Side-chain swaps in a nanobody modelled against a Cytophagales antibiotic biosynthesis monooxygenase

The target is an antibiotic biosynthesis monooxygenase from Cytophagales.

Target sequence: MSLLLIANITAKPGCGPDLKPALLELVEAVRTEPACLLYELYESTESPDRFIMHERWPDQAGLDAHNQMPHMAAFQQKAGSLLDDVTLTKVEQ

Starting nanobody, numbered sequentially along the chain: QLQLVESGGGLVQAGGSMRLSCAASRNLGLDSMGWHRQAPGKQRELVAKIVVLLIIYADSVKGRFTISRDNTKNTVYLQMNSLKVEDTAVYYCAAYLARINREYWGQGTQVTVSS

Folding the sequences together gives this model.
Amino acid sequence: MSLLLIANITAKPGCGPDLKPALLELVEAVRTEPACLLYELYESTESPDRFIMHERWPDQAGLDAHNQMPHMAAFQQKAGSLLDDVTLTKVEQ
Amino acid sequence: QLQLVESGGGLVQAGGSMRLSCAASRNLGLDSMGWHRQAPGKQRELVAKIVVLLIIYADSVKGRFTISRDNTKNTVYLQMNSLKVEDTAVYYCAAYLARINREYWGQGTQVTVSS
């Protein structure tokens, strides 16, 4: 059964425009992962600082591999200071 | 049920350091854990959070506070350096278990920074 994840991503106030390019770069990198079934970025029509990453992974092993990829650490280094909060929700397969 | 127990709070002079610990009653793996604080008359605010590999700090504590995790002890830590009177608050440990979409909170520990 596949895993559906929703990441609610909130940038620090006014930082959404700077965060978005970093998130788009991350999308490109994540989509090269063999396990990635879905990785799509959404932005809020109500706030330029709010985003959702909609993700699908085949199983926990695929998700664990994703979380260890170098581009995840690179994103943290590049854009971590722009984040106000991130919340992950796992939805049943 | 998950229980979170904070420890390490107390009284400290401005410029000092303090380390908070939060022990979880079971292994959380890579689920989210973090610290929030609430000063008198203010809303609770995020201080620091670990979301898998992402570490998020409030601007007011960046460079002074460090969050870390020891999965062998089911414990998250907050190292607080260069403390200011403005850091006085009740500090709460929180965990978010993505699998069941549930937040858990500790009872809080008082940190008081005197001038």
């Amino acid at each position: 059964m596949s895993l559906l994840l929703i990441a609610n991503i909130t940038a620090k106030p006014g930082c959404g425009p700077d965060l978005k390019p970093a998130l788009l770069e991350l999308v490109e990198a994540v989509r090269t992962e063999p396990a990635c079934l879905l990785y799509e970025l959404y932005e809020s029509t109500e706030s330029p600082d709010r985003f959702i990453m909609h993700e699908r992974w085949p199983d926990q092993a695929g998700l664990d591999a994703h979380n260890q990829m170098p581009h995840m650490a690179a994103f943290q280094q590049k854009a971590g200071s722009l984040l106000d909060d991130v919340t992950l929700t796992k939805v049943e397969q | 049920q998950l229980q979170l127990v904070e420890s390490g709070g107390g009284l400290v002079q401005a410029g000092g350091s303090m380390r908070l610990s939060c022990a979880a009653s079971r292994n959380l793996g890579l689920d989210s854990m973090g610290w929030h604080r609430q000063a008198p008359g203010k809303q609770r605010e995020l201080v620091a959070k670990i979301v898998v590999l992402l570490i998020i700090y409030a601007d007011s504590v960046k460079g002074r506070f460090t969050i870390s995790r020891d999965n062998t002890k089911n414990t998250v830590y907050l190292q607080m350096n260069s403390l200011k009177v403005e850091d006085t608050a009740v500090y709460y440990c929180a965990a978010y278990l993505a699998r069941i979409n549930r937040e858990y909170w500790g009872q809080g520990t008082q940190v008081t920074v005197s001038s």

All structures and outcomes here are a prediction model's reading of the interface, not laboratory measurements.

The first variant, L54N in the binder's CDR2, is predicted to impair binding relative to the starting design. L54 rests against the target's F75, Q76 and V86, a largely hydrophobic patch formed by a helix and a strand. With asparagine, the nanobody can no longer be placed reliably. The two side chains are similar in size, so the polar amide is the likely problem. The starting design remains the running best.

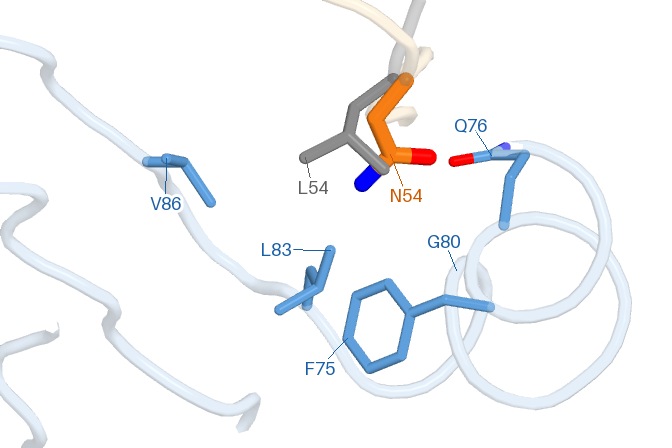
L54N is overlaid on the earlier design's pose beside target F75, Q76, G80, L83 and V86, with the old side chain gray, the new one orange and target residues blue. Here and below, any dashes link polar atoms that lie close in one sampled model; the text goes by what most predictions agree on, which may be fewer bonds.

At the neighboring CDR2 position, L53H leaves the modelled interface about as good as before. Leucine and histidine both only graze the target's N67 and Q76, although the binder's V51 loses its contact with target V86. Neither side chain appears to contribute much at position 53, and the swap is not kept.

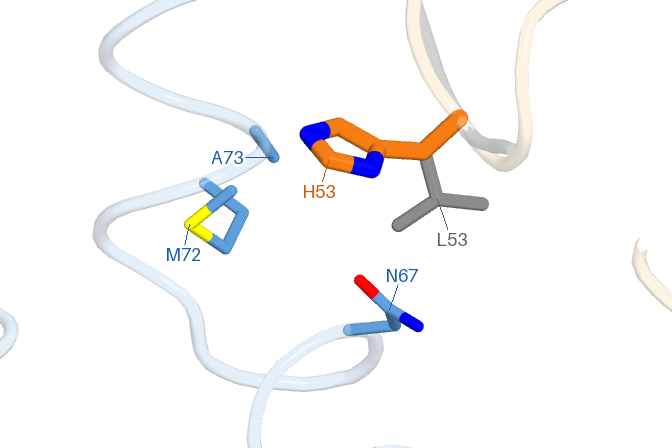
L53H is shown with target N67, M72 and A73.

A98Q, in CDR3, also makes no appreciable difference to the prediction. A98 sits against the target's L88 and T89 and forms a backbone-to-backbone hydrogen bond with K90 on the same strand. Glutamine trades these for glancing contacts with target L5, L63, L88 and K90, while the binder's Y96 gains a hydrogen bond to the L88 backbone. The gain may offset the losses. Alanine stays.

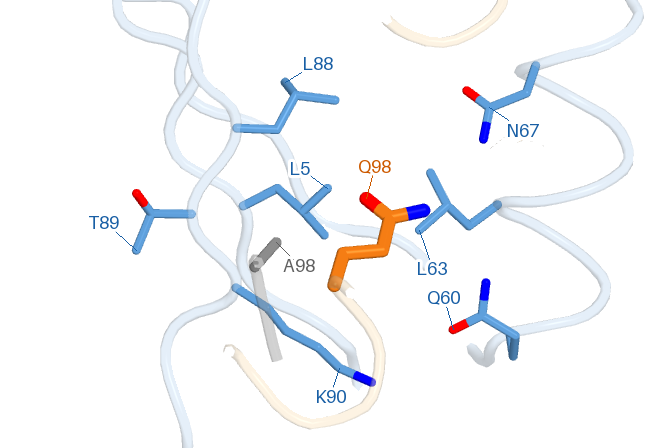
A98Q is shown among target L5, Q60, L63, N67, L88, T89 and K90.

With N101Q, further along CDR3, the modelled interface improves greatly. Asparagine only brushes the target's T89 and K90, whereas glutamine settles against T89. Its extra methylene group plausibly supplies the reach to meet this strand while preserving the polar amide. This variant becomes the running best.

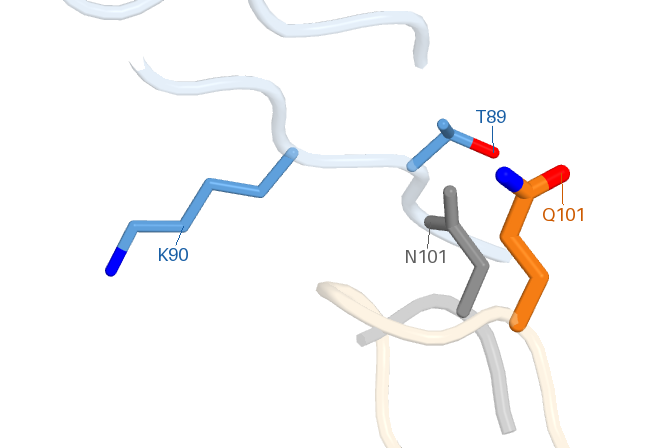
N101Q is shown next to target T89 and K90.

The paired CDR2 swaps I56Y and Y57V are strongly disfavored by the calculation. In the running best, I56 lies against the target's L83, D85 and V86, and the backbone of Y57 hydrogen-bonds to target K12. The variant yields no dependable binding arrangement. A tyrosine ring may be too large for the space that isoleucine fills, or valine may disturb the neighboring backbone, but the two effects cannot be separated. Neither swap is retained.

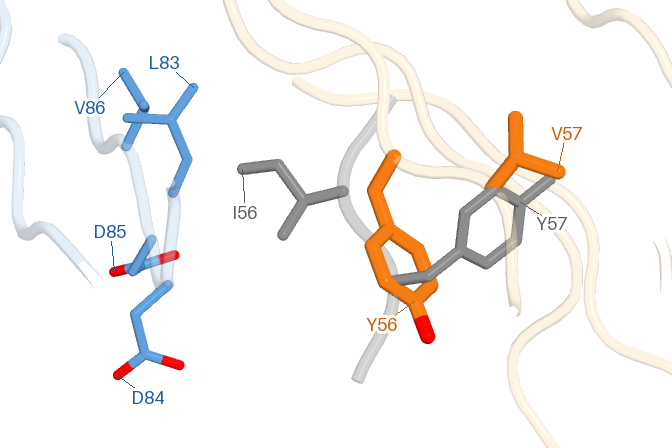
I56Y and Y57V are shown with target L83, D84, D85 and V86.

Another CDR2 pair, K49Y with V51Y, is expected to hurt severely. K49 forms a salt bridge with the target's D85 and a hydrogen bond to the backbone of V86, while V51 fits against target V86 and L88. With both replaced, the position of the nanobody becomes uncertain. Losing the charge pair and crowding the strand with aromatic rings are both plausible causes, and the running best is unchanged.

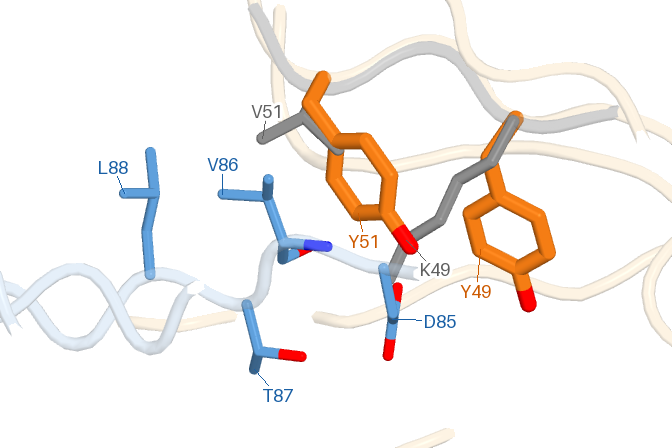
K49Y and V51Y are overlaid on the earlier design's pose beside target D85, V86, T87 and L88.

The modelled interface deteriorates with A98N in CDR3. Asparagine still meets the target's L88, but it loses alanine's contact with T89 and the backbone hydrogen bond with K90. The binder's Y96 also comes away from target T87. The larger, polar side chain probably keeps the loop from lying close to the strand, and no compensating bond appears as it did with glutamine. The swap is dropped.

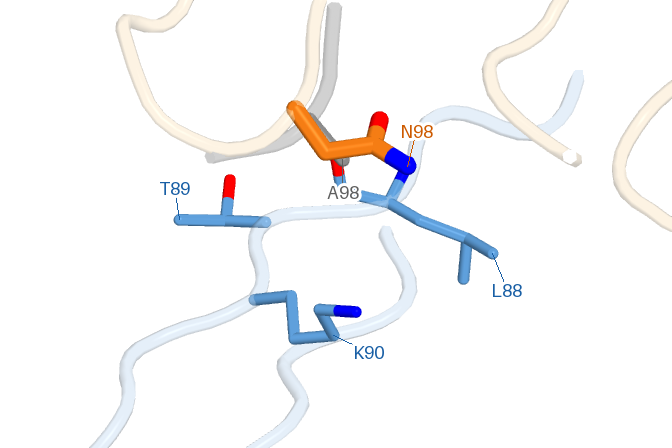
A98N is shown alongside target L88, T89 and K90.

Y96D, also in CDR3, is favored by the calculation. Tyrosine leans on the target's T87, whereas aspartate makes no lasting contact with the target. Elsewhere, D31 in the binder's CDR1 gains a salt bridge with target K90. The benefit therefore seems indirect, perhaps because removing the ring lets the loops settle differently. Y96D joins N101Q in the running best.

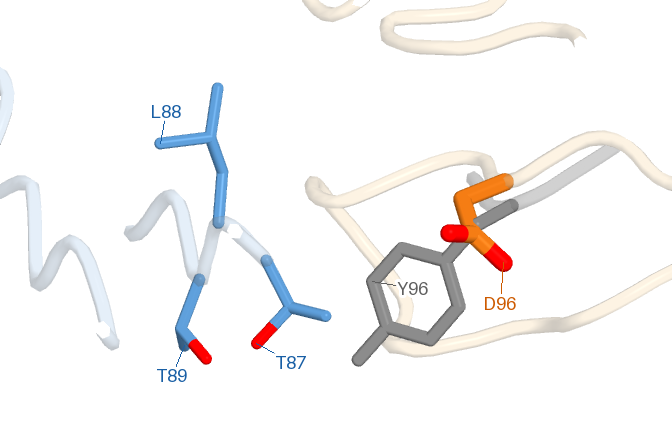
Y96D is shown with target T87, L88 and T89.

Changing the same position again, D96R is predicted to improve binding. Where aspartate has no stable partner, arginine hydrogen-bonds to the target's T89 and to the backbone of L88. A long, flexible side chain tipped with hydrogen-bond donors suits the oxygen atoms of an exposed strand. Since neither partner is charged, reach and hydrogen bonding are a likelier explanation than the charge reversal itself. R96 is carried forward.

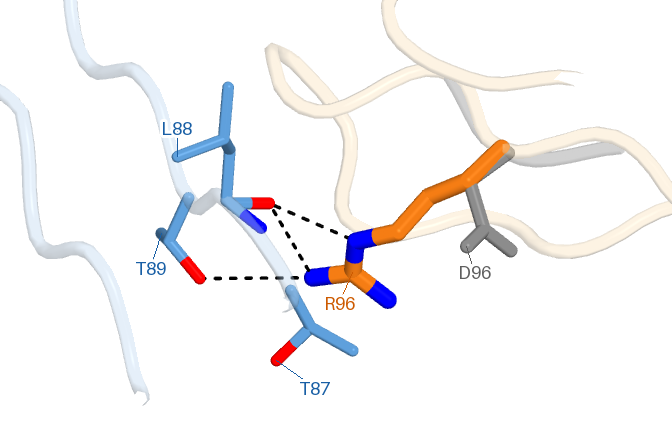
D96R is shown with target T87, L88 and T89.

R99Q in CDR3 is expected to hurt. Arginine makes only light contact with the target's K90, and glutamine is similarly peripheral beside K90 and E92. The clearer changes lie elsewhere: the binder's R96 loses its hydrogen bond to target T89, while its I56 gains contact with target D84. R99 may help to position the loop, although its own contacts do not explain the result. It is retained.

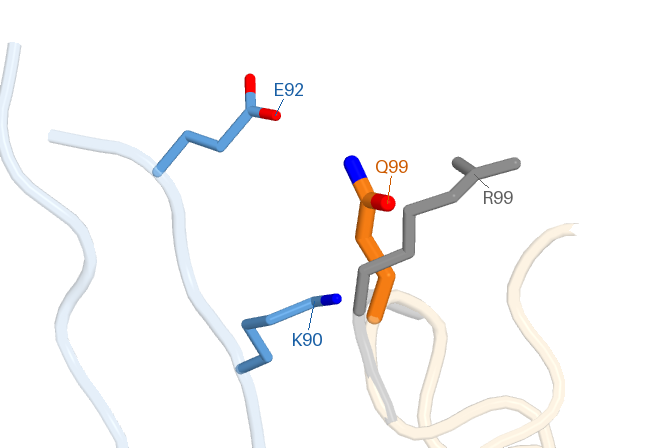
R99Q is shown near target K90 and E92.

When V51M in CDR2 is combined with R99Y in CDR3, the modelled interface deteriorates sharply. In the running best, V51 nestles against the target's V86 and L88, and R99 just reaches target K90. The variant has no trustworthy placement from which to read new contacts. Methionine may be too long for the valine site, but replacing R99 alone with glutamine is also unfavorable, so either swap could be responsible. Both are set aside.

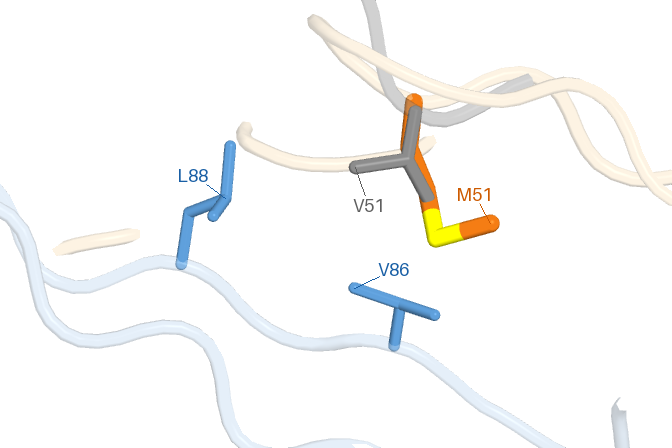
V51M is shown with target V86 and L88.

V51W together with Q101K, again spanning CDR2 and CDR3, is predicted to impair binding greatly. The swaps replace the compact valine against the target's V86 and L88 and the glutamine against its T89, and no well-defined complex emerges. Every variant that enlarges position 51 fares very poorly, which suggests limited room there. Each also carries a second swap, however, so the size limit remains an inference. V51 and Q101 stay.

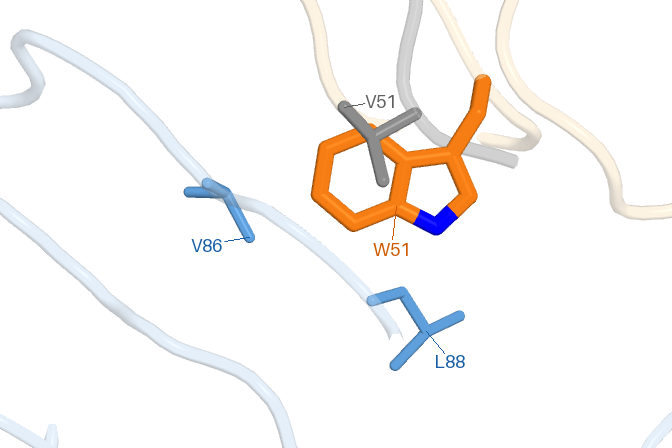
V51W is shown with target V86 and L88.

The calculation strongly disfavors A98V in CDR3. Valine keeps the backbone hydrogen bond with the target's K90 and the contact with L88, while exchanging contact with T89 for contact with K90. So modest a shift does not account for the size of the penalty. One possibility is that a side chain branched next to the backbone fits poorly where the two chains approach closely. The running best keeps alanine.

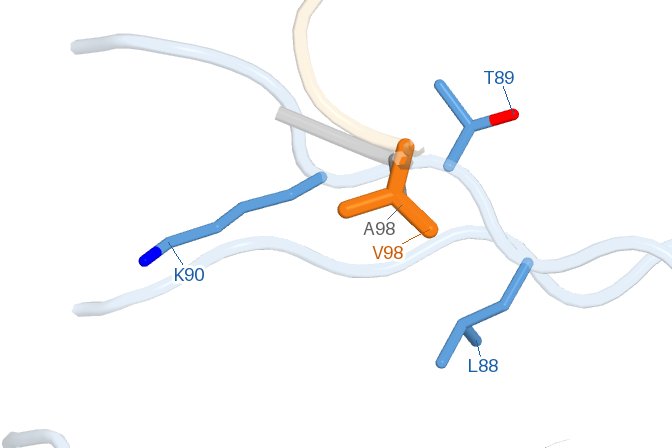
A98V is shown beside target L88, T89 and K90.

Removing that side chain with A98G is expected to hurt greatly as well. Glycine preserves the backbone bond with the target's K90 but has no methyl group to set against L88 and T89. The hydrogen bonds from binder Y57 to target K12 and from binder R96 to target T89 also disappear, and a new salt bridge between binder R99 and target E92 does not make up the difference. Lost packing and a more flexible loop may both contribute in this background. The swap is not adopted.

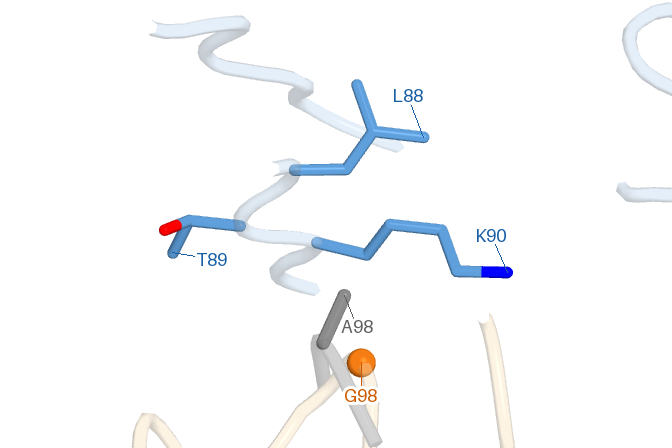
A98G is shown beside target L88, T89 and K90.

D31A, in CDR1, is predicted to impair binding by a wide margin. Aspartate has only marginal contact with the target's L88 and K90 in the running best, and alanine has no persistent contact. The losses spread further: binder V51 leaves target L88, binder L54 leaves target L83, and binder R96 loses its bond to the L88 backbone. The salt bridge from binder R99 to target E92 appears again without rescuing the variant. D31 may help to align the other loops, possibly through attraction to target K90, and it stays.

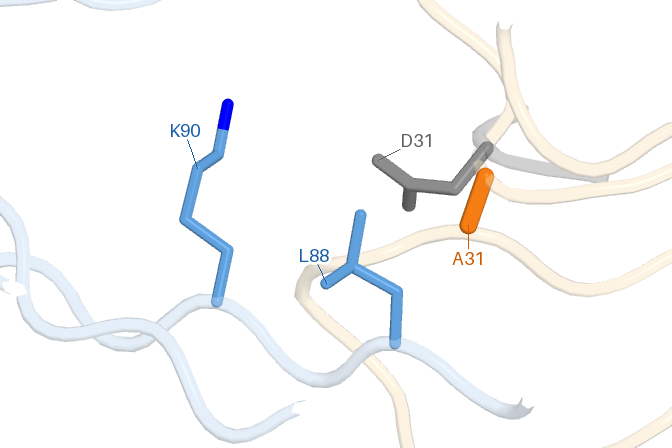
D31A is shown with target L88 and K90.

With L53V in CDR2 and L97S in CDR3, the modelled interface improves. L53 only skims the target's N67 and Q68, whereas the shorter valine sits snugly against the helical residues N67 and M72. Position 97 has no consistent target contact as either leucine or serine, and the binder's L54 gives up its contact with target L83. The valine packing is the most visible gain, but an effect of serine on the CDR3 loop cannot be excluded. Both swaps enter the running best.

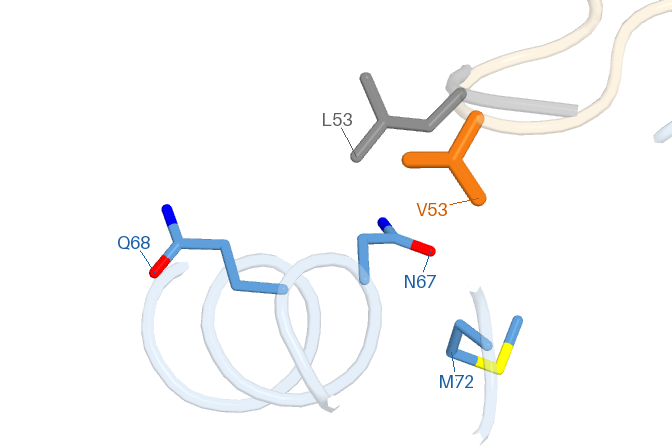
L53V is shown with target N67, Q68 and M72.

Trimming that CDR2 residue further, V53A is roughly neutral in the calculation. Valine's close fit against the target's N67 and M72 gives way to faint contacts with N67, M72 and Q76. That packing therefore seems dispensable, which cautions against crediting it with the preceding improvement. Removing leucine at position 53 or introducing S97 may matter more. V53 remains in place.

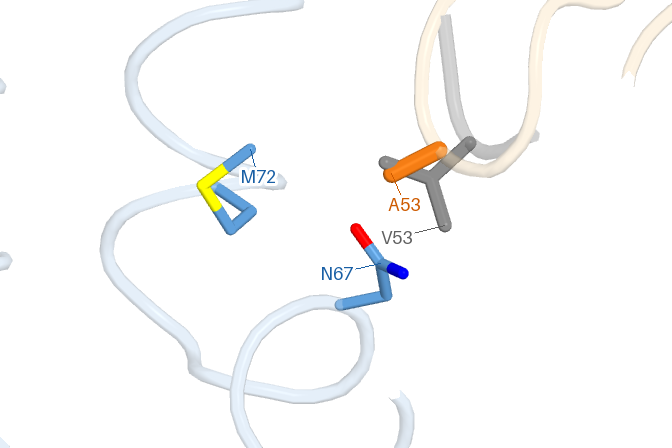
V53A is shown with target N67 and M72.

I56H in CDR2 is heavily disfavored by the calculation. Isoleucine covers the target's L83, D85 and V86, and with histidine the nanobody cannot be positioned with any certainty. This single swap isolates position 56 as sensitive, which the earlier pair containing I56Y could not. Both results fit a site that prefers a branched aliphatic side chain to a flat, more polar ring. I56 is kept.

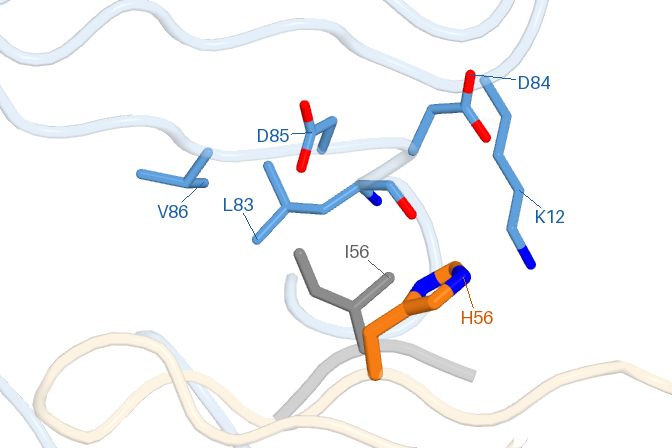
I56H is shown among target K12, L83, D84, D85 and V86.

A98G, now made in the design carrying V53 and S97, leaves predicted binding essentially unchanged. As before, glycine keeps the backbone hydrogen bond with the target's K90 and loses the contacts with L88 and T89, but this time nothing is lost elsewhere. The cost of removing the methyl group thus appears to depend on the surrounding sequence, though the contacts do not reveal why. With no gain from glycine, alanine stays.

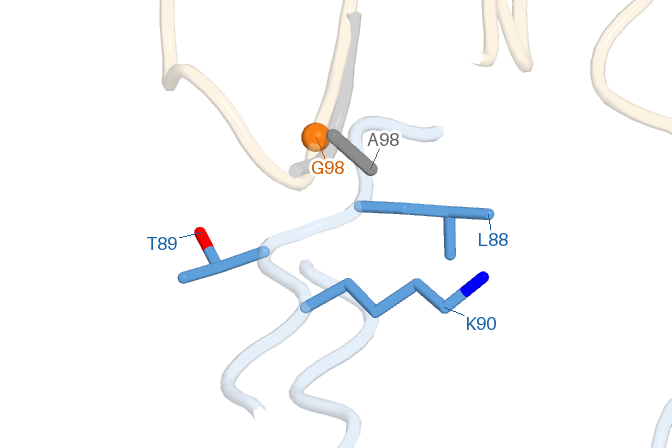
A98G is shown in the V53 and S97 background with target L88, T89 and K90.

The best design overall carries L53V, Y96R (by way of Y96D), L97S and N101Q. The calculation favors it strongly over the starting design and places its interface with confidence.

Final sequence: QLQLVESGGGLVQAGGSMRLSCAASRNLGLDSMGWHRQAPGKQRELVAKIVVVLIIYADSVKGRFTISRDNTKNTVYLQMNSLKVEDTAVYYCAARSARIQREYWGQGTQVTVSS

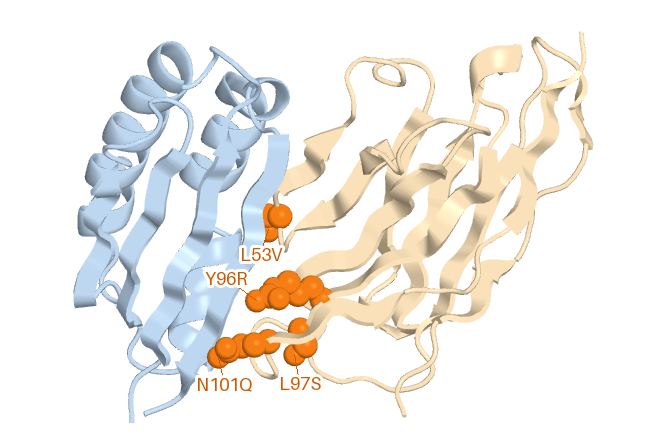
The whole final complex is shown with the target pale blue, the binder pale orange and the side chains that differ from the start as orange spheres.

Taken together, the predictions favor a binder that follows the target's strand from D85 to K90 while resting CDR2 against the nearby helical surface. In CDR2 they favor aliphatic side chains: V51 against target V86 and L88, L54 against F75 and V86, and I56 against L83, D85 and V86. Around these, salt bridges link binder K49 to target D85 and framework residue D59 to target K12, and the backbones of binder I55 and Y57 hydrogen-bond to target Q76 and K12, respectively. None of these polar links is tested by a single swap. Binder V52 and V53 both meet target N67, and alanine serves about as well as valine at position 53.

In CDR3, the predictions favor long polar side chains that reach the strand, with R96 bonding to the backbone of target L88 and Q101 lying against target T89. Alanine is the most dependable choice at position 98, where it combines close packing with a backbone bond to target K90. The binder's D31 and R99 are worth keeping despite their modest direct contacts. The changes to avoid are a polar swap such as L54N or I56H, valine or asparagine at position 98, and probably anything bulky at position 51, while glycine at 98 is tolerated in only one of the two backgrounds examined.